Side-chain variants of a minibinder against a MarR family regulator

The target, a DNA-binding transcriptional regulator of the MarR family: MPLDPPAHVRDGYLLLTTAARLVQRRLDDALAPLGLTRAAVIALKAVSPRPLNQEQLAAVVHVQSQTLGRVVARLESGGLVSRKRNPHDRRQFQVEITHAGEAALSAAREAESAAVPADFDGWEILRDQLSHFVNSFQSPRRAGG

The starting binder, 67 residues long: EFFFTPRGLLEIASEYKDKLKDKSLYKELQDTYQKYFLNDDDEEEADKLWDKAMSIGRKIFEDIASQ

Modelled complex:
Amino acid sequence: MPLDPPAHVRDGYLLLTTAARLVQRRLDDALAPLGLTRAAVIALKAVSPRPLNQEQLAAVVHVQSQTLGRVVARLESGGLVSRKRNPHDRRQFQVEITHAGEAALSAAREAESAAVPADFDGWEILRDQLSHFVNSFQSPRRAGG
Amino acid sequence: EFFFTPRGLLEIASEYKDKLKDKSLYKELQDTYQKYFLNDDDEEEADKLWDKAMSIGRKIFEDIASQ
């Protein structure tokens, strides 16, 4: 913006990013006893619906293929994913979640769900207002339709 | 899932990258996220990269809002 935004806009952005950091820390702390990092869980979530090659998986999680390769290697070493040849191009490998990977992802989702306490009275109001806010970034193209 | 993380901001920004007045902002966020993702086992560096991503995200938000 060419001019300083109003103080309430700056405060809102700072509160959102602060809340996100606090929630992310709780989620990461919940994953640590399971031996899982956030990058590992992101990758498992992305590959769980169907096998993907490394380039496809990297695109889904918004990183370059080389960056993702380190995470995939750790997951493979831990038995959470496996590589199998693409039946339509035997020179390519697909990353596939294993039964152990599915169990780890299920445990991660449960731990993440429990990490944010349900006893905050304002969750419904907060969710509704955040949903409205998120939709404002997406809705201008769709609201006219 | 969580829109105000470095990953979430990058996902939102990717939908608007062609509309940004300052197109370098998307590239900067993308590069910052690469480093953040790669440094998932270094909490101090990840915190620094988180702060950098949030700063870039603020600039992207301001760019979109100014249109």
């Amino acid at each position: 913006m060419p001019l300083d935004p109003p103080a309430h806009v700056r405060d809102g952005y700072l509160l959102l990013t602060t809340a996100a950091r606090l929630v992310q820390r709780r989620l990461d702390d919940a994953l640590a006893p399971l031996g899982l990092t956030r990058a590992a869980v992101i990758a498992l979530k992305a590959v769980s619906p169907r096998p993907l090659n490394q380039e496809q998986l990297a695109a889904v999680v918004h990183v370059q293929s080389q960056t993702l390769g380190r995470v995939v290697a750790r997951l493979e070493s831990g038995g959470l994913v496996s590589r199998k040849r693409n039946p339509h191009d035997r020179r390519q490998f697909q990353v596939e979640i294993t039964h152990a990977g599915e169990a780890a992802l299920s445990a991660a989702r449960e731990a993440e769900s429990a990490a944010v306490p349900a006893d905050f009275d304002g969750w419904e109001i907060l969710r509704d207002q955040l949903s409205h806010f998120v939709n404002s970034f997406q809705s201008p193209r769709r609201a006219g339709g | 899932e969580f829109f105000f993380t470095p990953r979430g901001l990058l996902e939102i920004a990717s939908e608007y990258k062609d509309k940004l007045k300052d197109k370098s902002l998307y590239k900067e966020l993308q590069d910052t996220y690469q480093k953040y993702f790669l440094n998932d086992d270094d909490e101090e560096e990840a915190d620094k990269l988180w702060d950098k991503a949030m700063s870039i995200g603020r600039k992207i938000f301001e760019d979109i809002a100014s249109q």

The site on the target includes a helical stretch from Tyr13 to Asp29, a patch around Arg38, Ala39 and Ile42, and a region from Val60 to Val71 that contains the His62 loop. It mixes nonpolar surface with several arginines. The binder faces it with three helices and an N-terminal loop.

All structures and outcomes here are computed, and none is measured in a laboratory. Each variant is made from the current lead, the best design so far, and compared with it.

Q: Is binding impaired by Q30S?

A: No, it is predicted to be enhanced, and this variant becomes the current lead. Neither Gln30 nor Ser30, in the binder's second helix, keeps a lasting contact with the target. Nearby, binder Gln34 stops resting against target Gln64, but the contacts do not explain the gain.

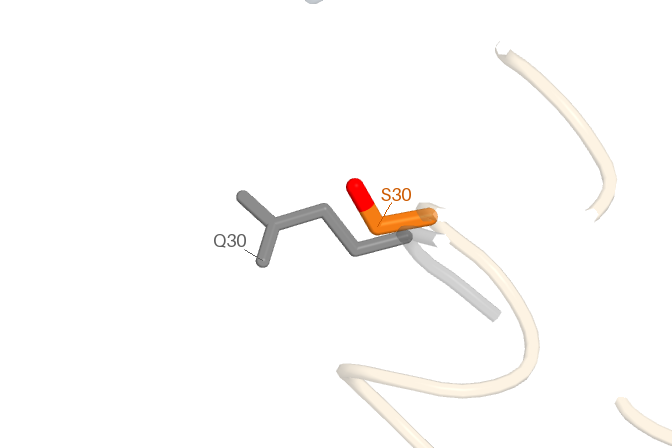
Q30S, with the old side chain in gray and the new in orange; target residues, blue in close-ups, are too distant to appear here. These views use one predicted model apiece and draw its polar contacts as dashes; the description keeps to bonds found in a majority of the models.

Q: Imagine a binder that differs from the current lead only by Q67W. How would its affinity compare?

A: Predicted affinity is comparable, so the lead stays. Gln67, at the binder's C-terminus, only grazes target Arg141, and tryptophan finds no stable partner for its large ring.

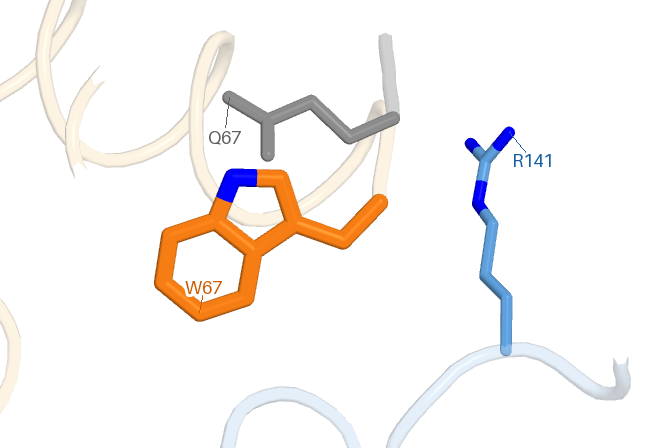
Q67W beside target Arg141.

Q: What is the verdict on L38D?

A: Unfavourable, with weaker predicted binding, so leucine stays. Leu38, in the binder's second helix, lies against target Thr67 and Arg70. Aspartate trades that packing for a salt bridge and a backbone hydrogen bond with Arg70, while binder Phe37 shifts from target Thr67 to Leu68. Nonpolar coverage seems to be worth more here than a charge pair.

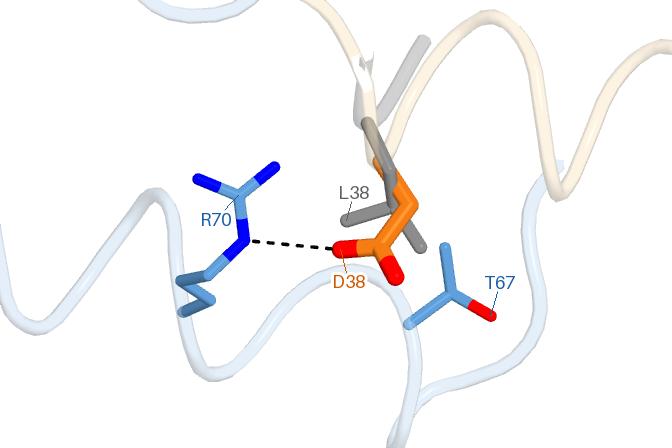
L38D with target Thr67 and Arg70.

Q: Does W50S favour or disfavour binding?

A: It strongly disfavours modelled binding and is dropped. Trp50, in the binder's third helix, spreads over target Ala20, Arg21 and Gln24, whereas serine only brushes Gln24. A new hydrogen bond from binder Tyr33 to the backbone of target Val61 apparently cannot replace that broad surface.

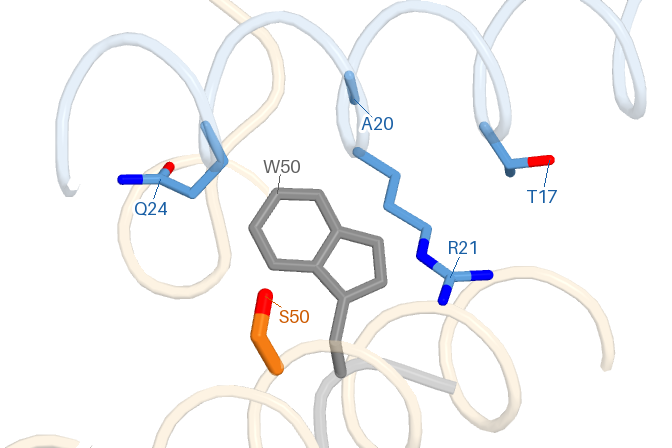
W50S with target Thr17, Ala20, Arg21 and Gln24.

Q: Do F3P and W50F together improve complementarity at the interface?

A: No, predicted binding is about the same, and neither is kept. In the binder's N-terminal loop, Pro3 meets target Val134 as Phe3 does. Binder Phe50 still covers target Ala20, Arg21 and Gln24, and binder Glu43 gains contact with target Arg25. A smaller aromatic ring may suffice at position 50, although the mutations are not tested separately.

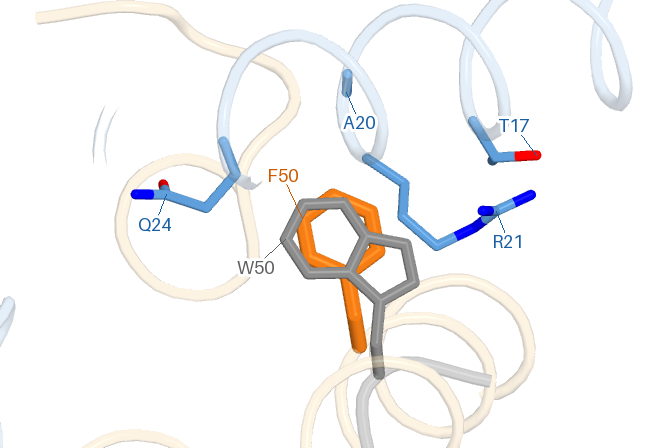
W50F with target Thr17, Ala20, Arg21 and Gln24.

Q: How does Y16Q alter the interaction with the target?

A: It leaves the computed interaction essentially unaltered, and the lead stands. Tyr16, in the binder's first helix, forms a hydrogen bond with the backbone of target Phe137. Glutamine holds no persistent contact, which suggests that this bond contributes little.

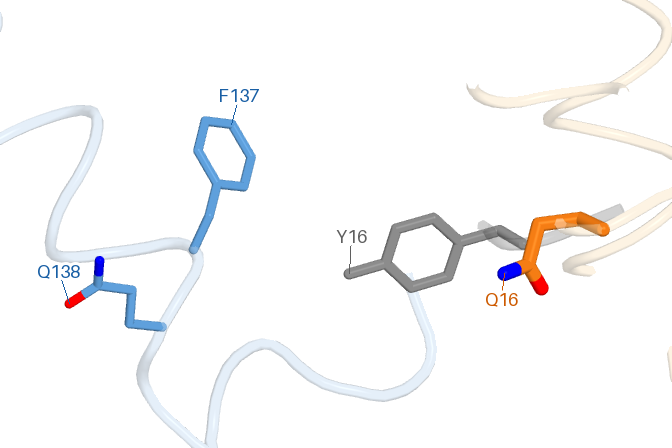
Y16Q with target Phe137 and Gln138.

Q: Is binding impaired by R7E?

A: No, it is predicted to be preserved, and the lead is unchanged. Arg7, in the binder's first helix, leans on target Ile42, while glutamate only skims target His62. Binder Phe3 also picks up target Phe137. A positive charge at position 7 appears unnecessary in this design.

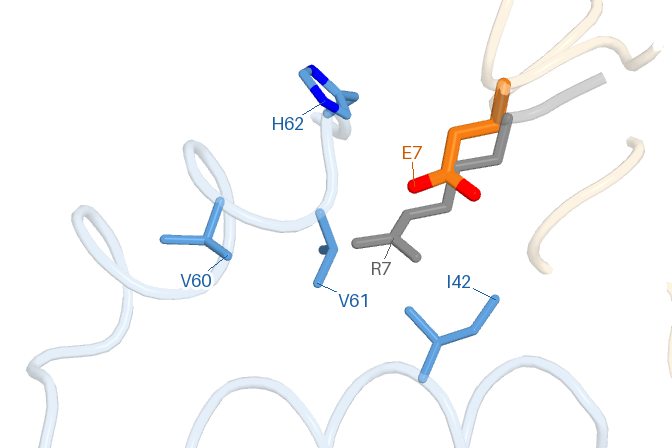
R7E with target Ile42, Val60, Val61 and His62.

Q: Suppose the only difference from the current lead is W50D. How would affinity compare?

A: Expected affinity is far lower, so tryptophan stays. Aspartate gives up this position's hold on target Ala20, Arg21 and Gln24, and forms no salt bridge with that arginine. Binder Tyr33, Phe37 and Asp40 gain contacts elsewhere without rescuing the variant. As with serine, the likely problem is a short polar side chain where a ring covers the target helix.

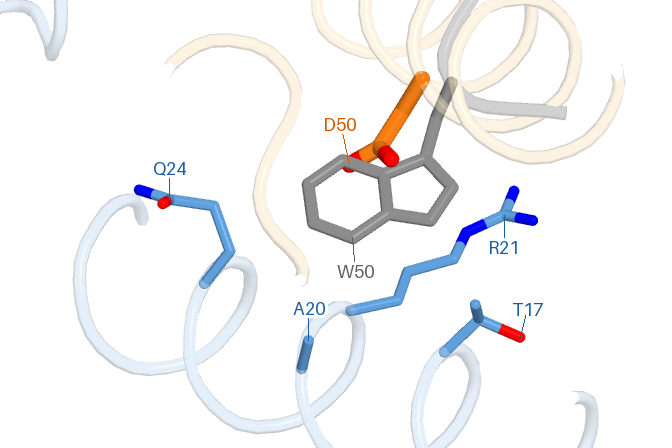
W50D with target Thr17, Ala20, Arg21 and Gln24.

Q: What is the verdict on F4Y combined with F61L?

A: Neutral: predicted binding hardly moves, and the pair is set aside. In the binder's N-terminal loop, Tyr4 retains target Leu16 but exchanges Phe133 and Val134 for Thr17. In its third helix, Leu61 retains target Phe137 and loses Tyr13. Other contacts shift too, including a new hydrogen bond from binder Trp50 to target Thr17, so gains and losses may cancel.

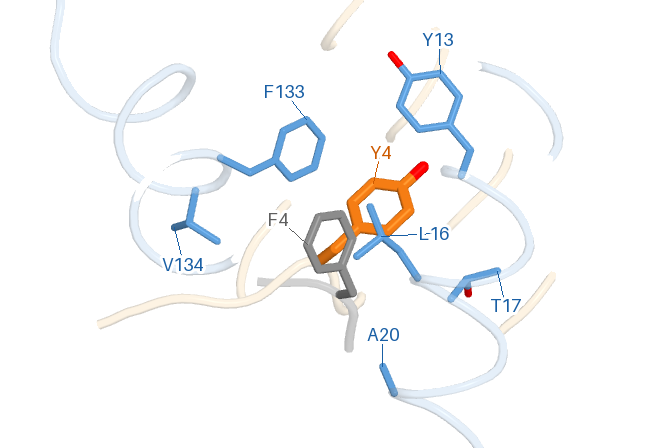
F4Y with target Tyr13, Leu16, Thr17, Ala20, Phe133 and Val134.

Q: Does R58L favour or disfavour binding?

A: It is predicted to do neither and is not adopted. Arg58, in the binder's third helix, sits against target Tyr13 and shares a backbone hydrogen bond with it. Leucine keeps only the packing, which may be all this position needs. Binder Phe3 and Tyr33 also let go of target Val134 and His62, respectively, at no evident cost.

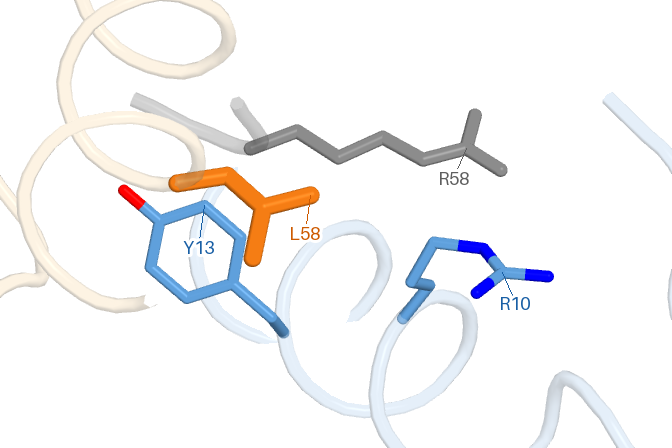
R58L with target Arg10 and Tyr13.

Q: Do E11Q and E62D together improve the fit to the target?

A: No, modelled binding is roughly unchanged, and the lead remains. In the binder's first helix, Gln11 lies against target His62 just as the similarly shaped Glu11 does. In its third helix, Glu62 has no regular partner, and Asp62 makes only glancing contact with target Pro5.

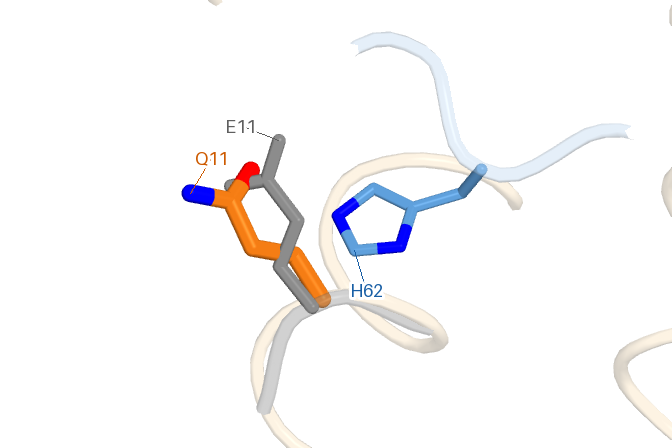
E11Q beside target His62.

Q: How does Y36Q alter the interaction with the target?

A: The predicted interaction is diminished, so tyrosine stays. Tyr36, in the binder's second helix, lies along target Arg38 and forms a hydrogen bond with it. Glutamine scarcely reaches that arginine, and a new contact between binder Phe37 and target Leu68 does not compensate. An aromatic ring offers a broad face to an arginine side chain, which is probably what glutamine lacks.

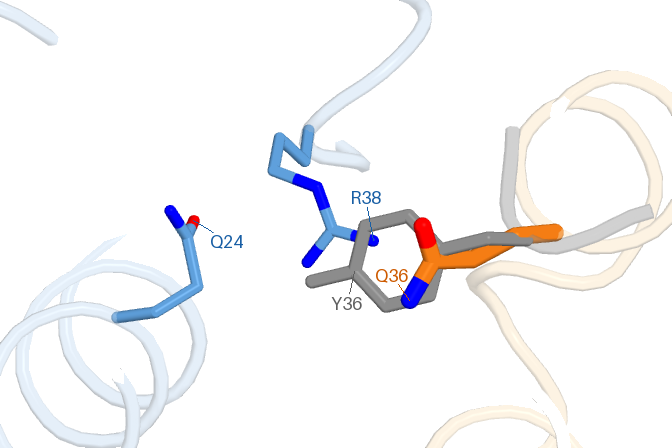
Y36Q with target Gln24 and Arg38.

Q: Is binding impaired by L10M?

A: Not at all; it is predicted to be enhanced, and L10M joins Q30S in the current lead. Both leucine and methionine, in the binder's first helix, press on target His62. The contacts change elsewhere: binder Phe3 moves from target Val134 to Tyr13, adding a backbone hydrogen bond, and binder Phe4 leaves target Phe133 and gains a backbone hydrogen bond with Thr17. Binder Asp51 loses its salt bridge to target Arg21. The more flexible methionine may let the N-terminal loop settle differently.

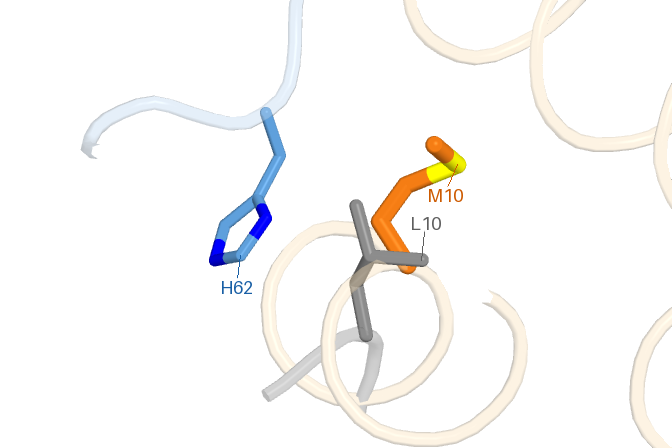
L10M beside target His62.

Q: Picture the current lead with R7V as its only change. How would affinity compare?

A: Expected affinity is lower, and arginine is retained. In this lead, binder Arg7 lightly contacts target Ile42, Val60, Val61 and His62, whereas valine only grazes His62. Glutamate has equally little contact yet is tolerated in the earlier lead, so contacts alone do not explain the loss. Valine's branched side chain may suit the helix poorly, or the position may matter more alongside Met10.

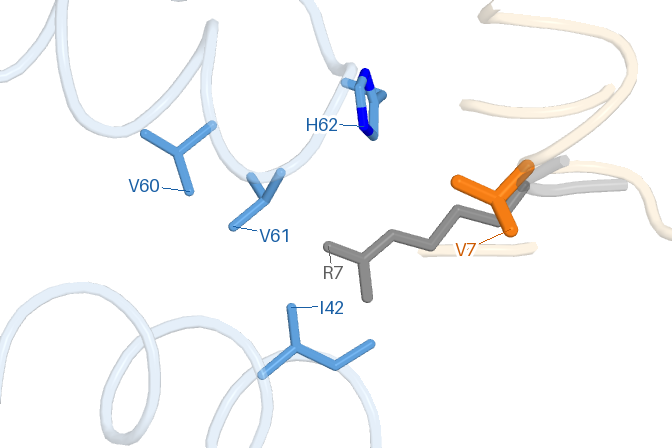
R7V with target Ile42, Val60, Val61 and His62.

Q: What is the verdict on E11Q alone?

A: Neutral, with computed binding about the same, so it is not kept. Binder Gln11 again rests on target His62, while binder Phe2 and Arg7 settle against target Val134 and Ile42, respectively. The His62 contact seems not to depend on a negative charge.

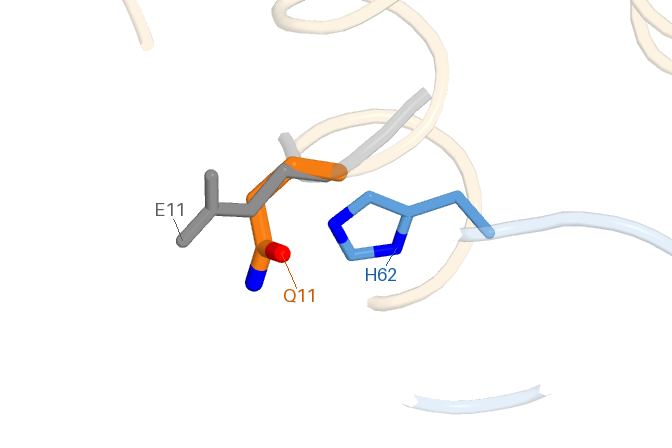
E11Q with target His62.

Q: Do E1S and E43R together favour or disfavour binding?

A: They favour predicted binding, and both enter the current lead. At the binder's N-terminus, Glu1 only brushes target Val134, and serine has no lasting partner. In the third helix, binder Glu43 forms a salt bridge with target Arg25 but sits near the like charge of target Asp29. Arginine reverses this, bridging to Asp29 and lying against Arg25 despite their shared positive charge. That arrangement may fit better, but neither mutation is tested alone, so the gain belongs to the pair.

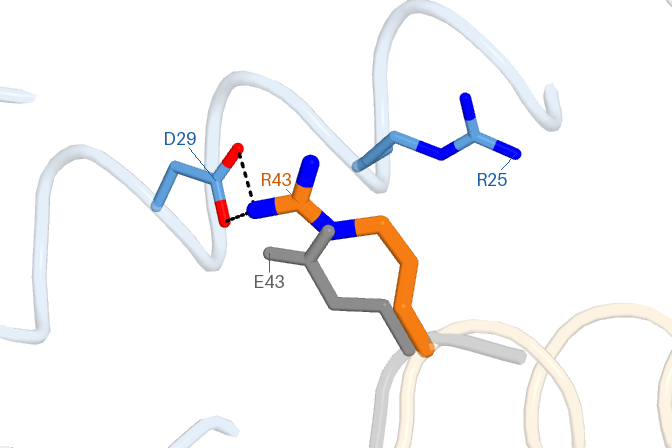
E43R with target Arg25 and Asp29.

Q: Does F37V improve complementarity at the interface?

A: No, modelled binding becomes far worse, and phenylalanine stays. Phe37, in the binder's second helix, nestles among target Ala39, Ile42, Val61, Val63, Thr67 and Val71. Valine reaches only Val63 and Thr67, probably leaving this largely nonpolar pocket underfilled. Binder Arg7, Leu38 and Asp40 gain contacts, but Phe4 and Trp50 lose hydrogen bonds to target Thr17, as does binder Tyr36 to target Arg38.

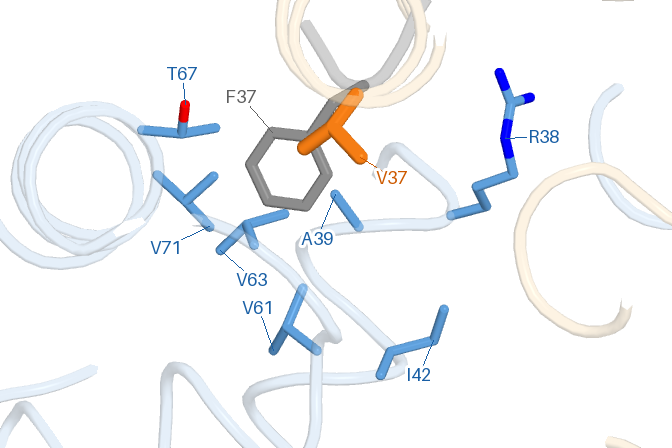
F37V with target Arg38, Ala39, Ile42, Val61, Val63, Thr67 and Val71.

Q: How does D51K alter the interaction with the target?

A: The predicted interaction is essentially unaltered, and the lead stands. Asp51, in the binder's third helix, has only marginal contact with target Arg21 in this lead. Lysine places a like charge near that arginine, perhaps tolerated because its flexible side chain can turn toward solvent.

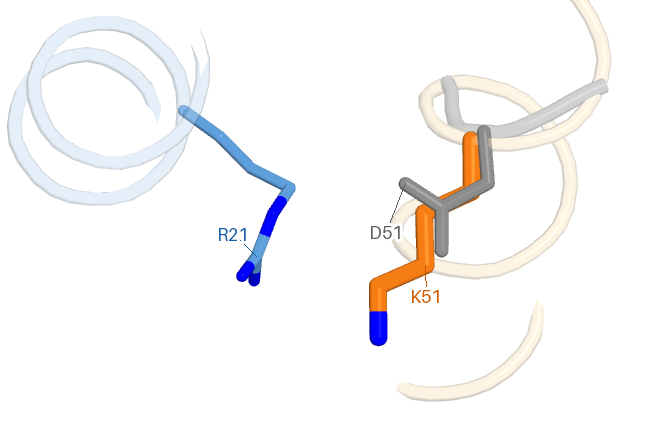
D51K beside target Arg21.

Q: Is binding impaired by Y36E?

A: Yes, it is predicted to be severely impaired, and the variant is dropped. Binder Glu36 makes a salt bridge with target Arg38 in place of tyrosine's packing and backbone hydrogen bond. Binder Leu38, Asp51 and Arg58 gain contacts, but Phe37 loses target Val61, and binder Phe4 and Trp50 lose their hydrogen bonds to target Thr17. Together with Y36Q, this suggests that the ring matters more than a polar or oppositely charged partner for Arg38.

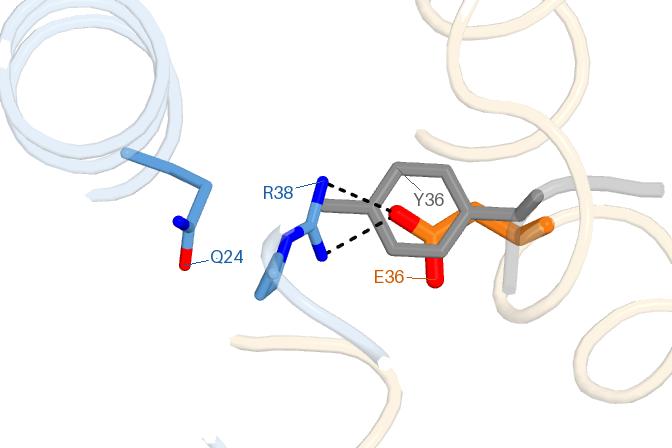
Y36E with target Gln24 and Arg38.

The best design overall carries E1S, L10M, Q30S and E43R. It is predicted to bind far better than the start, and its interface is modelled with confidence.

Its sequence is: SFFFTPRGLMEIASEYKDKLKDKSLYKELSDTYQKYFLNDDDREEADKLWDKAMSIGRKIFEDIASQ

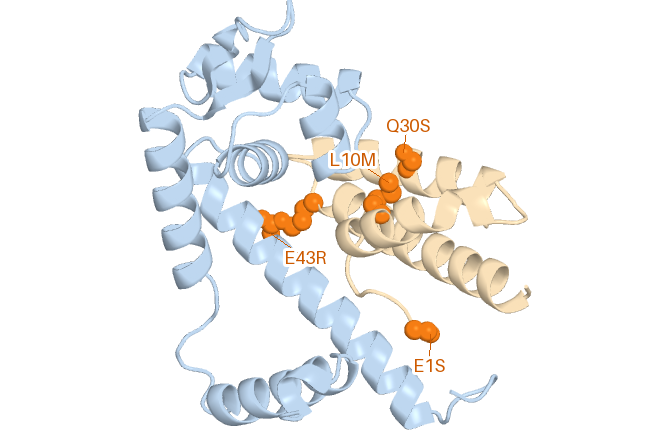
The whole final complex, with the target in pale blue, the binder in pale orange and the side chains that differ from the start as orange spheres.

Against this target, the predictions favour a binder built around three aromatic side chains. Binder Phe37 fills the pocket lined by target Ala39, Ile42, Val61, Val63, Thr67 and Val71. Binder Tyr36 lies along target Arg38. Binder Trp50 covers target Ala20, Arg21 and Gln24, where phenylalanine may also serve.

Around that core, they favour a nonpolar leucine at binder position 38 against target Thr67, and methionine at position 10 against target His62. Serine at binder position 30 helps for reasons the contacts do not reveal. Binder Arg43, facing target Arg25 and Asp29, is favoured in combination with Ser1. Binder positions 11, 16, 51, 58 and 67 tolerate the substitutions tried.

The predictions argue against shrinking the three aromatic residues to small or polar side chains, and against valine at position 7. They also discourage trading packing for charge: although the site is rich in arginines, an acidic residue at binder position 36, 38 or 50 weakens modelled binding, even where it forms a salt bridge.